A binder for this bacterial zinc-dependent peptidase faces a problem of mixed chemistry. The site places aromatic and aliphatic side chains beside histidines and many carboxylates, so a partner must cover nonpolar surface without stranding polar groups. All structures described here, and all gains and losses in binding, were computed rather than measured.

Target sequence: MFGSIKHWFQQRRLERARIAEPLWRATVADLPLLAGLNPLERARLHELASLFLAEKALEAAGGLELSPEMGPLIAAQACLPILNLGLHYYRGWHSIILYPEGFLARHDYTDAIGLVHSVHRPLIGEAWERGPVVLSWADVAEARAEPGLNVVIHEMAHKLDMLNGEVNGLPPLHRNMAVADWSRAFNTAYRRLCREVDRGQPTALDPYAAESPGEFFALISEAFFETPRLVIEHYPEVYRQLQDFYRQDPLARSPDRQAPPLASAPPGSTVPE

Starting binder, 69 residues: MIKGETEKSLKYLKSSLRYQYLPKKYREVYEKYKGKGNPEEFRRQRVKAKEETKEEIKDFLAALEEAFE

The predicted pose of the binder on its target:
Amino acid sequence: MFGSIKHWFQQRRLERARIAEPLWRATVADLPLLAGLNPLERARLHELASLFLAEKALEAAGGLELSPEMGPLIAAQACLPILNLGLHYYRGWHSIILYPEGFLARHDYTDAIGLVHSVHRPLIGEAWERGPVVLSWADVAEARAEPGLNVVIHEMAHKLDMLNGEVNGLPPLHRNMAVADWSRAFNTAYRRLCREVDRGQPTALDPYAAESPGEFFALISEAFFETPRLVIEHYPEVYRQLQDFYRQDPLARSPDRQAPPLASAPPGSTVPE
Amino acid sequence: MIKGETEKSLKYLKSSLRYQYLPKKYREVYEKYKGKGNPEEFRRQRVKAKEETKEEIKDFLAALEEAFE
Repeated sequence: MFGSIKHWFQQRRLERARIAEPLWRATVADLPLLAGLNPLERARLHELASLFLAEKALEAAGGLELSPEMGPLIAAQACLPILNLGLHYYRGWHSIILYPEGFLARHDYTDAIGLVHSVHRPLIGEAWERGPVVLSWADVAEARAEPGLNVVIHEMAHKLDMLNGEVNGLPPLHRNMAVADWSRAFNTAYRRLCREVDRGQPTALDPYAAESPGEFFALISEAFFETPRLVIEHYPEVYRQLQDFYRQDPLARSPDRQAPPLASAPPGSTVPE
Repeated sequence: MIKGETEKSLKYLKSSLRYQYLPKKYREVYEKYKGKGNPEEFRRQRVKAKEETKEEIKDFLAALEEAFE
């Protein structure tokens, strides 16, 4: 019964109320950043991911056909940051738009707008406050191949940042955290990264992290979960703040380090191939 | 849709779309110029990539905003 939008969303929620166990196991097996979760954490993540898919409408655009593994793959990664926070941290937005690859304005634009218009128009009144999440499936798939990058966690970090009204690198800290301590750690690290980028020096994070404090928070959150040793080694005070905020210690789960090469090394650098 | 809230949502989407595009372009520039000894050309090409990406995103967001109004 897809003649009413309300019924359509109810059917989606029913279909995604719980991720079937074999699909969940396959999903976890595909994601190395989850390998260190203990059994209780895996069960909690499974529950959160299932609820996430029941509450968030995953929509294809640009000719992409959804397959059964796409939702669980996105949800598992999206729910890792809130593992010990809870799904209410993703309140205020309801849609994920998934398209096949990075956009070329003319072609992707036409397909994306047409599909978004036809599927999402009933959501505009309530959901637009924090905006949809837009993901490229190619980027989601590429992040699995590239250590230290995670486009899903990047976007979720922005959603956490938005809870205080701005994307400025200050998510809603817990009552036992001091804004001054967070700000000192993050401003020191951000200024150092900005100087390194301005001088053309090798950087521990992708130079895109220097675009704004909000982008710094998003990229360091990616690294916190994907390559935690890189974060503790280069930004130890930031690691401690993220540990307190996310209520997780990814380094303790995966003590073996797989740090990526330094990003965007300038020409003439002696970075090995 | 309240205009202040729309403006905040568009700012977020702009930042998100830049992330999906710019790091790849920066890496392409690095691969083209690594070992060739001109960090200033690398910086110049990053600025160019950023400006071109701004225009593409601007057009996409304008169309998306129209579809949601």

The binder's first helix lay along the target's Trp128, Glu155, His158 and Tyr208, while its second reached from target Asp198 to Tyr109 and Val116. Each trial mutated the best design so far and was judged against it.

The first trial introduced p.Phe42Leu in the second helix, where the phenylalanine had no steady contact with the target. The mutation was predicted to weaken binding. Leu42 only grazed target Val197, Asp198 and Gly200, and although binder Leu17 and Tyr30 gained contacts, binder Phe68 left target Ile124. The larger ring may have supported the binder's own fold, but the contacts did not settle the cause.

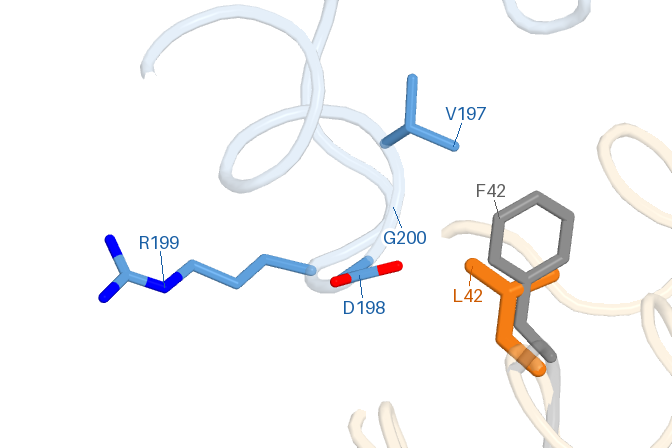
The site of p.Phe42Leu near target Val197, Asp198 and Gly200, with the old side chain gray, the new one orange and target residues blue. Dashes in these pictures mark polar contacts in a single prediction; only those that persist from model to model count as bonds in the text.

Next came p.Arg43Asn, replacing an arginine that hydrogen-bonded to the backbone of target Asp198. This tended to worsen modelled binding, and the variant could not be placed reliably. Asparagine can also donate hydrogen bonds, but it was probably too short to reach the same backbone.

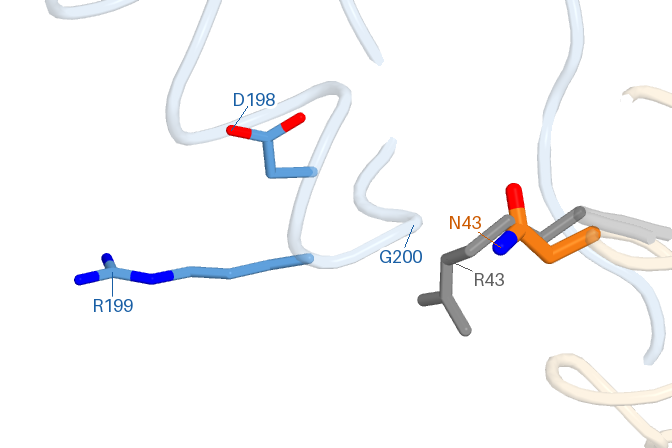
The p.Arg43Asn variant laid onto the earlier design's pose, beside target Asp198, Arg199 and Gly200.

The third trial combined p.Tyr33Lys and p.Arg46Gly. Tyr33 had no lasting target contact, and Arg46 only brushed target Val197. With both applied, predicted binding fell sharply, and no dependable pose emerged. Glycine may have loosened the second helix, or the tyrosine may have braced the fold; their effects could not be separated.

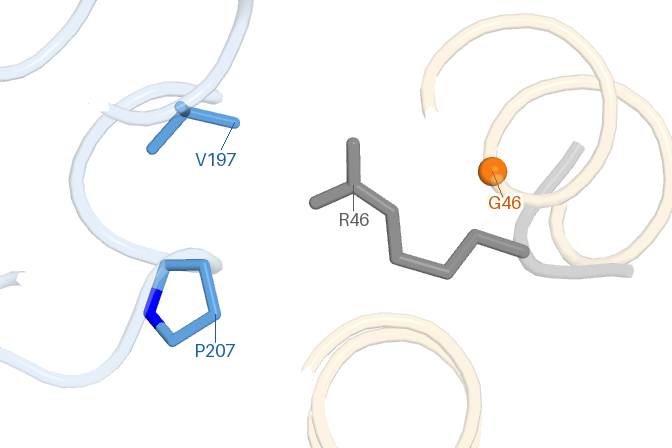
The site of p.Arg46Gly, with target Val197 and Pro207.

In the fourth trial, p.Arg43Asn was paired with p.Ile57Phe, altering both the arginine bonded to target Asp198 and an isoleucine without a steady target partner. The computed outcome was unfavorable, again with an uncertain pose. Since the asparagine had scored a loss alone, the phenylalanine evidently failed to rescue it, though its own effect remained unknown.

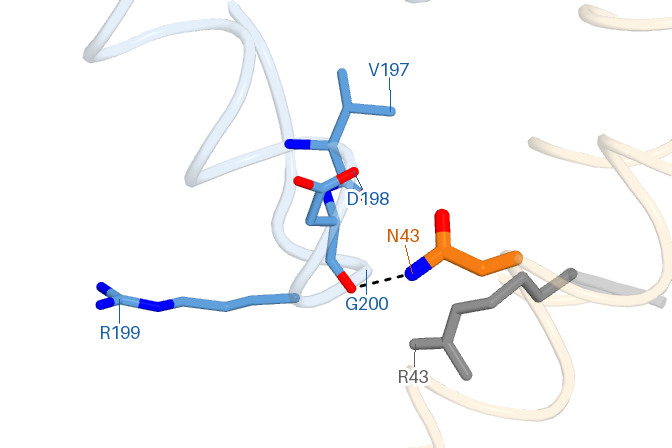
The site of p.Arg43Asn, with target residues Val197 to Gly200.

The fifth trial made p.Pro23Gly in the first helix, where proline rested against target Tyr208. The prediction was a gain. Gly23 hardly met that ring, but the binder shifted: its Arg27 settled against target Asp206, and its Tyr30 packed on target Pro202 and hydrogen-bonded to the backbone of Thr203. In exchange, binder Leu13 lost target Trp128, and binder Tyr19 lost target Val151 and Glu222. Removing the rigid proline plausibly let the following stretch of helix fit the target's loop more closely. This became the best design so far.

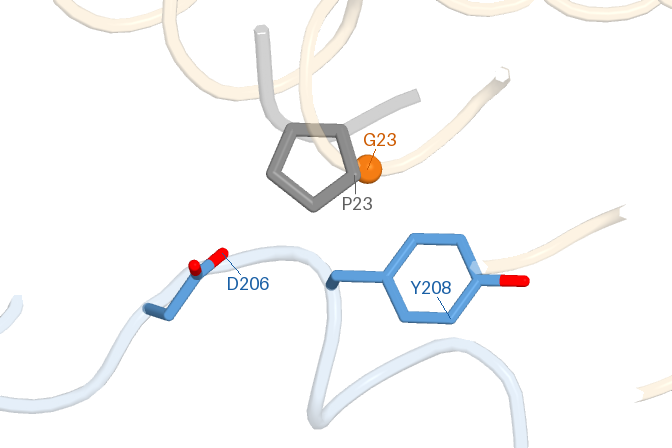
The site of p.Pro23Gly, with target Asp206 and Tyr208.

The sixth trial, p.Tyr19Pro, replaced a ring that lay against target His154 and Tyr208. The likely result was a large loss of affinity, and the model found no convincing placement. Proline offers no aromatic surface and lacks the amide hydrogen that a helix needs, so both packing and backbone shape may have suffered.

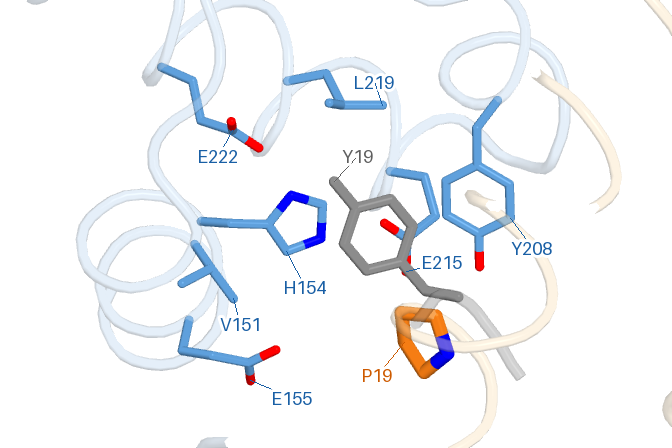
The site of p.Tyr19Pro, among target residues including His154, Tyr208 and Glu222.

The seventh trial joined p.Tyr19Asn to p.Tyr30Thr. Tyr19 packed on target His154 and Tyr208, while Tyr30 covered target Gln201, Pro202, Thr203 and Pro207 and hydrogen-bonded to that loop. The pair was predicted to weaken binding. In a shifted pose, Asn19 hydrogen-bonded to target Glu215 and, through its backbone, to Tyr208, but Thr30 merely skimmed target Pro207. Binder Tyr12 also lost target Glu155 and His158. Small polar groups apparently could not replace the broad rings, although neither mutation could be blamed individually.

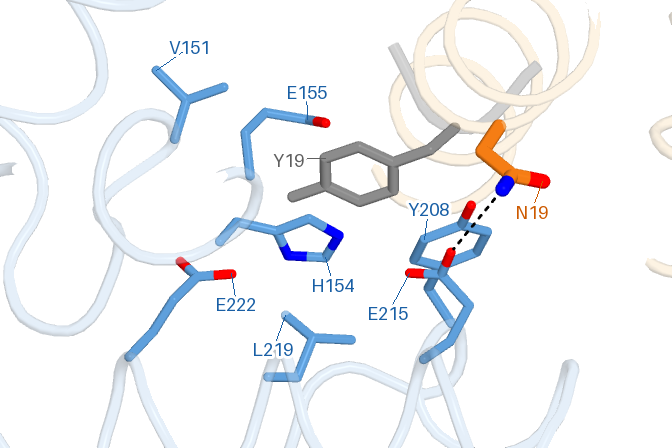
The site of p.Tyr19Asn, with target residues including His154, Tyr208 and Glu215.

Then came p.Ser16Trp, at a serine that hydrogen-bonded to target Glu155. Modelled binding worsened greatly, leaving no trustworthy pose. The serine's hydroxyl suited the carboxylate, and the much larger indole probably had no room where the helix approached the target so closely.

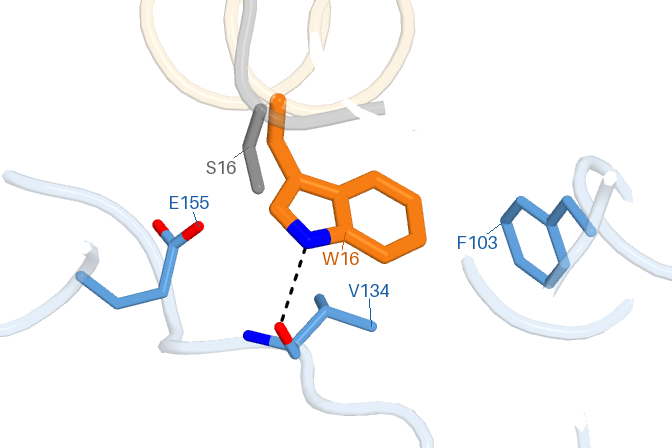
The site of p.Ser16Trp, with target Phe103, Val134 and Glu155.

The ninth trial, p.Arg18Glu, reversed the charge of an arginine that formed a salt bridge with target Glu211. Predicted binding went down. Glu18 kept only a glancing contact with target Tyr208, and the salt bridge was gone. An attraction had probably given way to repulsion between carboxylates.

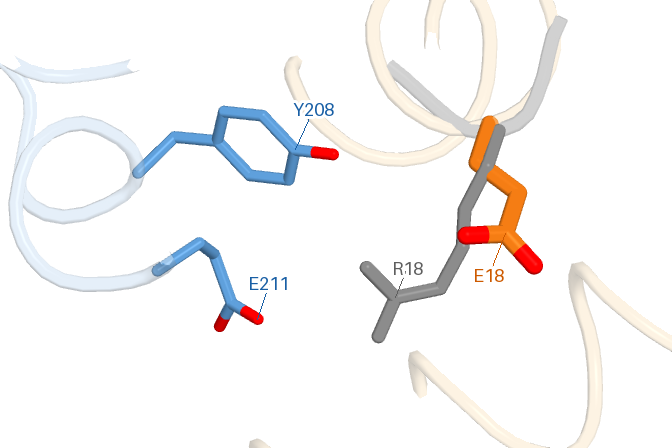
The site of p.Arg18Glu, with target Tyr208 and Glu211.

The tenth trial combined p.Pro39Leu and p.Glu69Arg. Pro39 packed against target Arg199, whereas the terminal Glu69 had no regular partner. Against the best design so far, the computed outcome was favorable. Leu39 still packed on Arg199, and Arg69 remained unengaged; binder Phe68 gained target Trp128, while binder Arg46 lost target Val197. Leucine might have suited the arginine's hydrocarbon stem, or the added positive charge the acidic site, but the contacts singled out neither. Both mutations were carried forward.

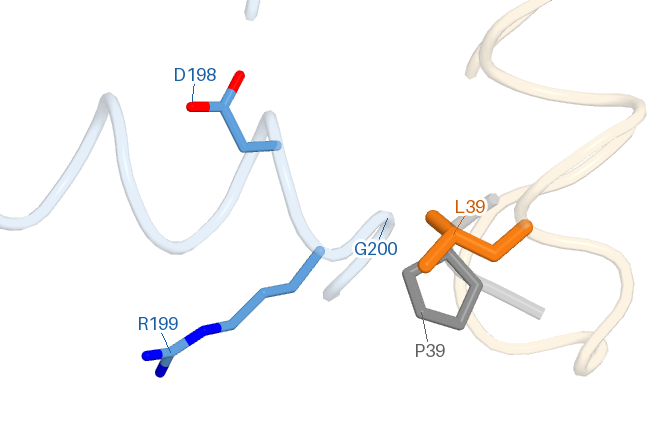
The site of p.Pro39Leu, with target Asp198, Arg199 and Gly200.

The eleventh trial, p.Leu39Glu, changed the leucine now lying on target Arg199. The prediction was a loss. Glu39 scarcely touched the arginine and formed no salt bridge, despite their opposite charges. Proline and leucine had both packed there, suggesting that the position favored nonpolar contact; the neighboring target Asp198 may also have repelled an acid.

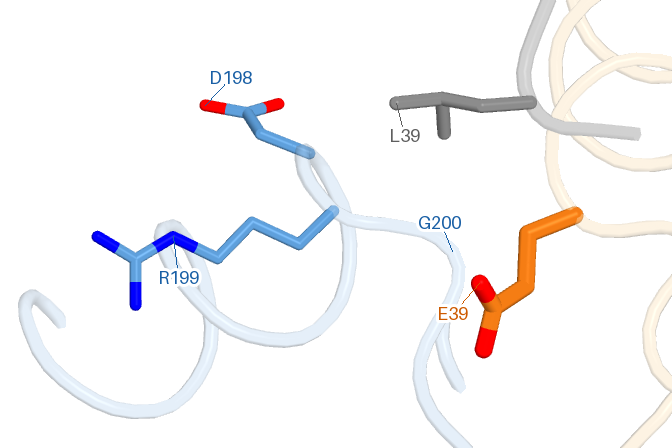
The site of p.Leu39Glu, with target Asp198, Arg199 and Gly200.

The twelfth trial, p.Tyr21Phe, removed the hydroxyl from a tyrosine that packed on target Leu104 and hydrogen-bonded to the backbone of target Phe103 and Leu104. The likely result was a gain in affinity. Phe21 touched target Tyr99 and Leu104 only lightly, but the pose moved, bringing binder Tyr12 onto target Val133, binder Tyr30 onto target Gly200 and binder Phe60 onto target Tyr99. Some contacts of binder Glu5, Ser9 and Leu17 disappeared. The hydrogen bonds may have tethered the binder in a less favorable position. This variant became the best design so far.

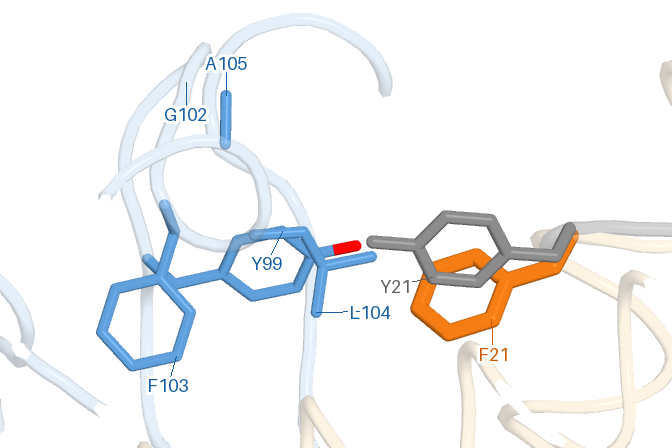
The site of p.Tyr21Phe, with target Tyr99, Phe103 and Leu104.

The thirteenth trial paired p.Gln20Pro with p.Lys34Leu. Gln20 hydrogen-bonded to the backbone of target Val134 and packed on Val151, while Lys34, in the loop between the helices, lightly met target Gly200. Together they were predicted to weaken binding severely, and the pose became unreliable. Proline would remove the side-chain hydrogen bond and could distort the helix, making it the likelier cause, but it was not tried alone.

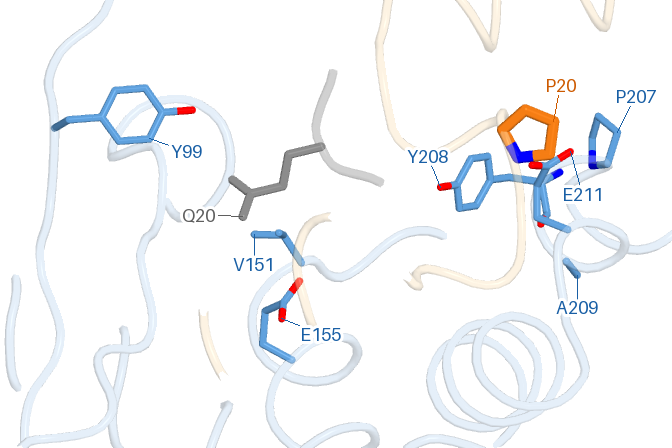
The p.Gln20Pro site with the variant laid onto the earlier design's pose, near target residues including Tyr99, Val151 and Glu155.

The fourteenth trial made p.Ser15Arg, at a serine in faint contact with target Glu215. Modelled binding worsened markedly. Rather than pairing with that glutamate, Arg15 lay against target His158 and Val167. The binder shifted, and its Tyr12 lost target Val133, Glu155 and His158. The long side chain seemed to displace the tyrosine, a cost that new salt bridges from binder Arg46 and Lys50 did not offset.

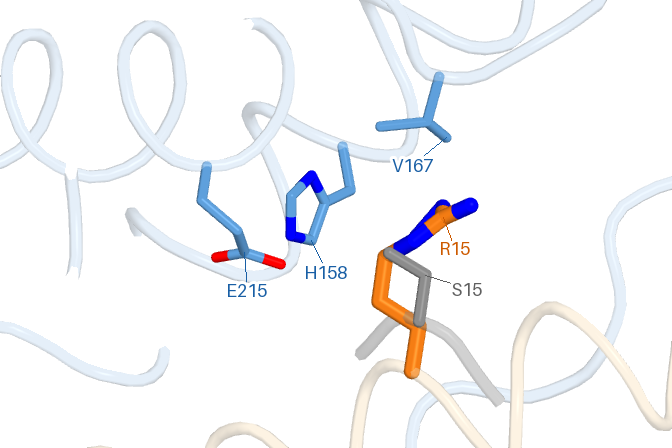
The site of p.Ser15Arg, with target His158, Val167 and Glu215.

The best design overall carried p.Tyr21Phe, p.Pro23Gly, p.Pro39Leu and p.Glu69Arg. It was predicted to bind far better than the starting design, with a confidently modelled interface.

Final binder: MIKGETEKSLKYLKSSLRYQFLGKKYREVYEKYKGKGNLEEFRRQRVKAKEETKEEIKDFLAALEEAFR

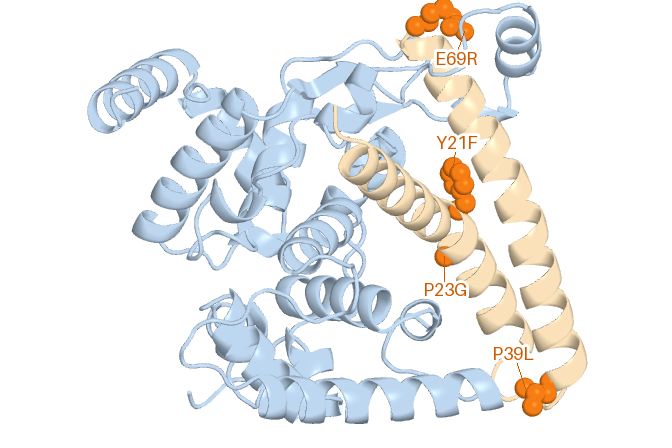
The final complex, with the target pale blue, the binder pale orange and the side chains that differ from the start as orange spheres.

For this target, the predictions favored an interface carried by aromatic rings along the binder's first helix: Tyr12 at target Glu155 and His158, Tyr19 at target His154 and Tyr208, and Tyr30 on the target loop around Pro202. Between them, they favored small serines at binder positions 15 and 16, and retained Gln20 against the backbone of target Val134. Long, positive side chains suited binder position 18, facing target Glu211, and position 43, reaching the backbone of target Asp198. Nonpolar residues suited positions 39 and 42, while Phe21 and Gly23 appeared to let the whole binder sit better. The predictions disfavored bulk at positions 15 and 16, acids at 18 and 39, and shorter side chains at 42 and 43. They also disfavored proline at 19 and, less certainly because the mutations came in pairs, proline at 20 and glycine at 46.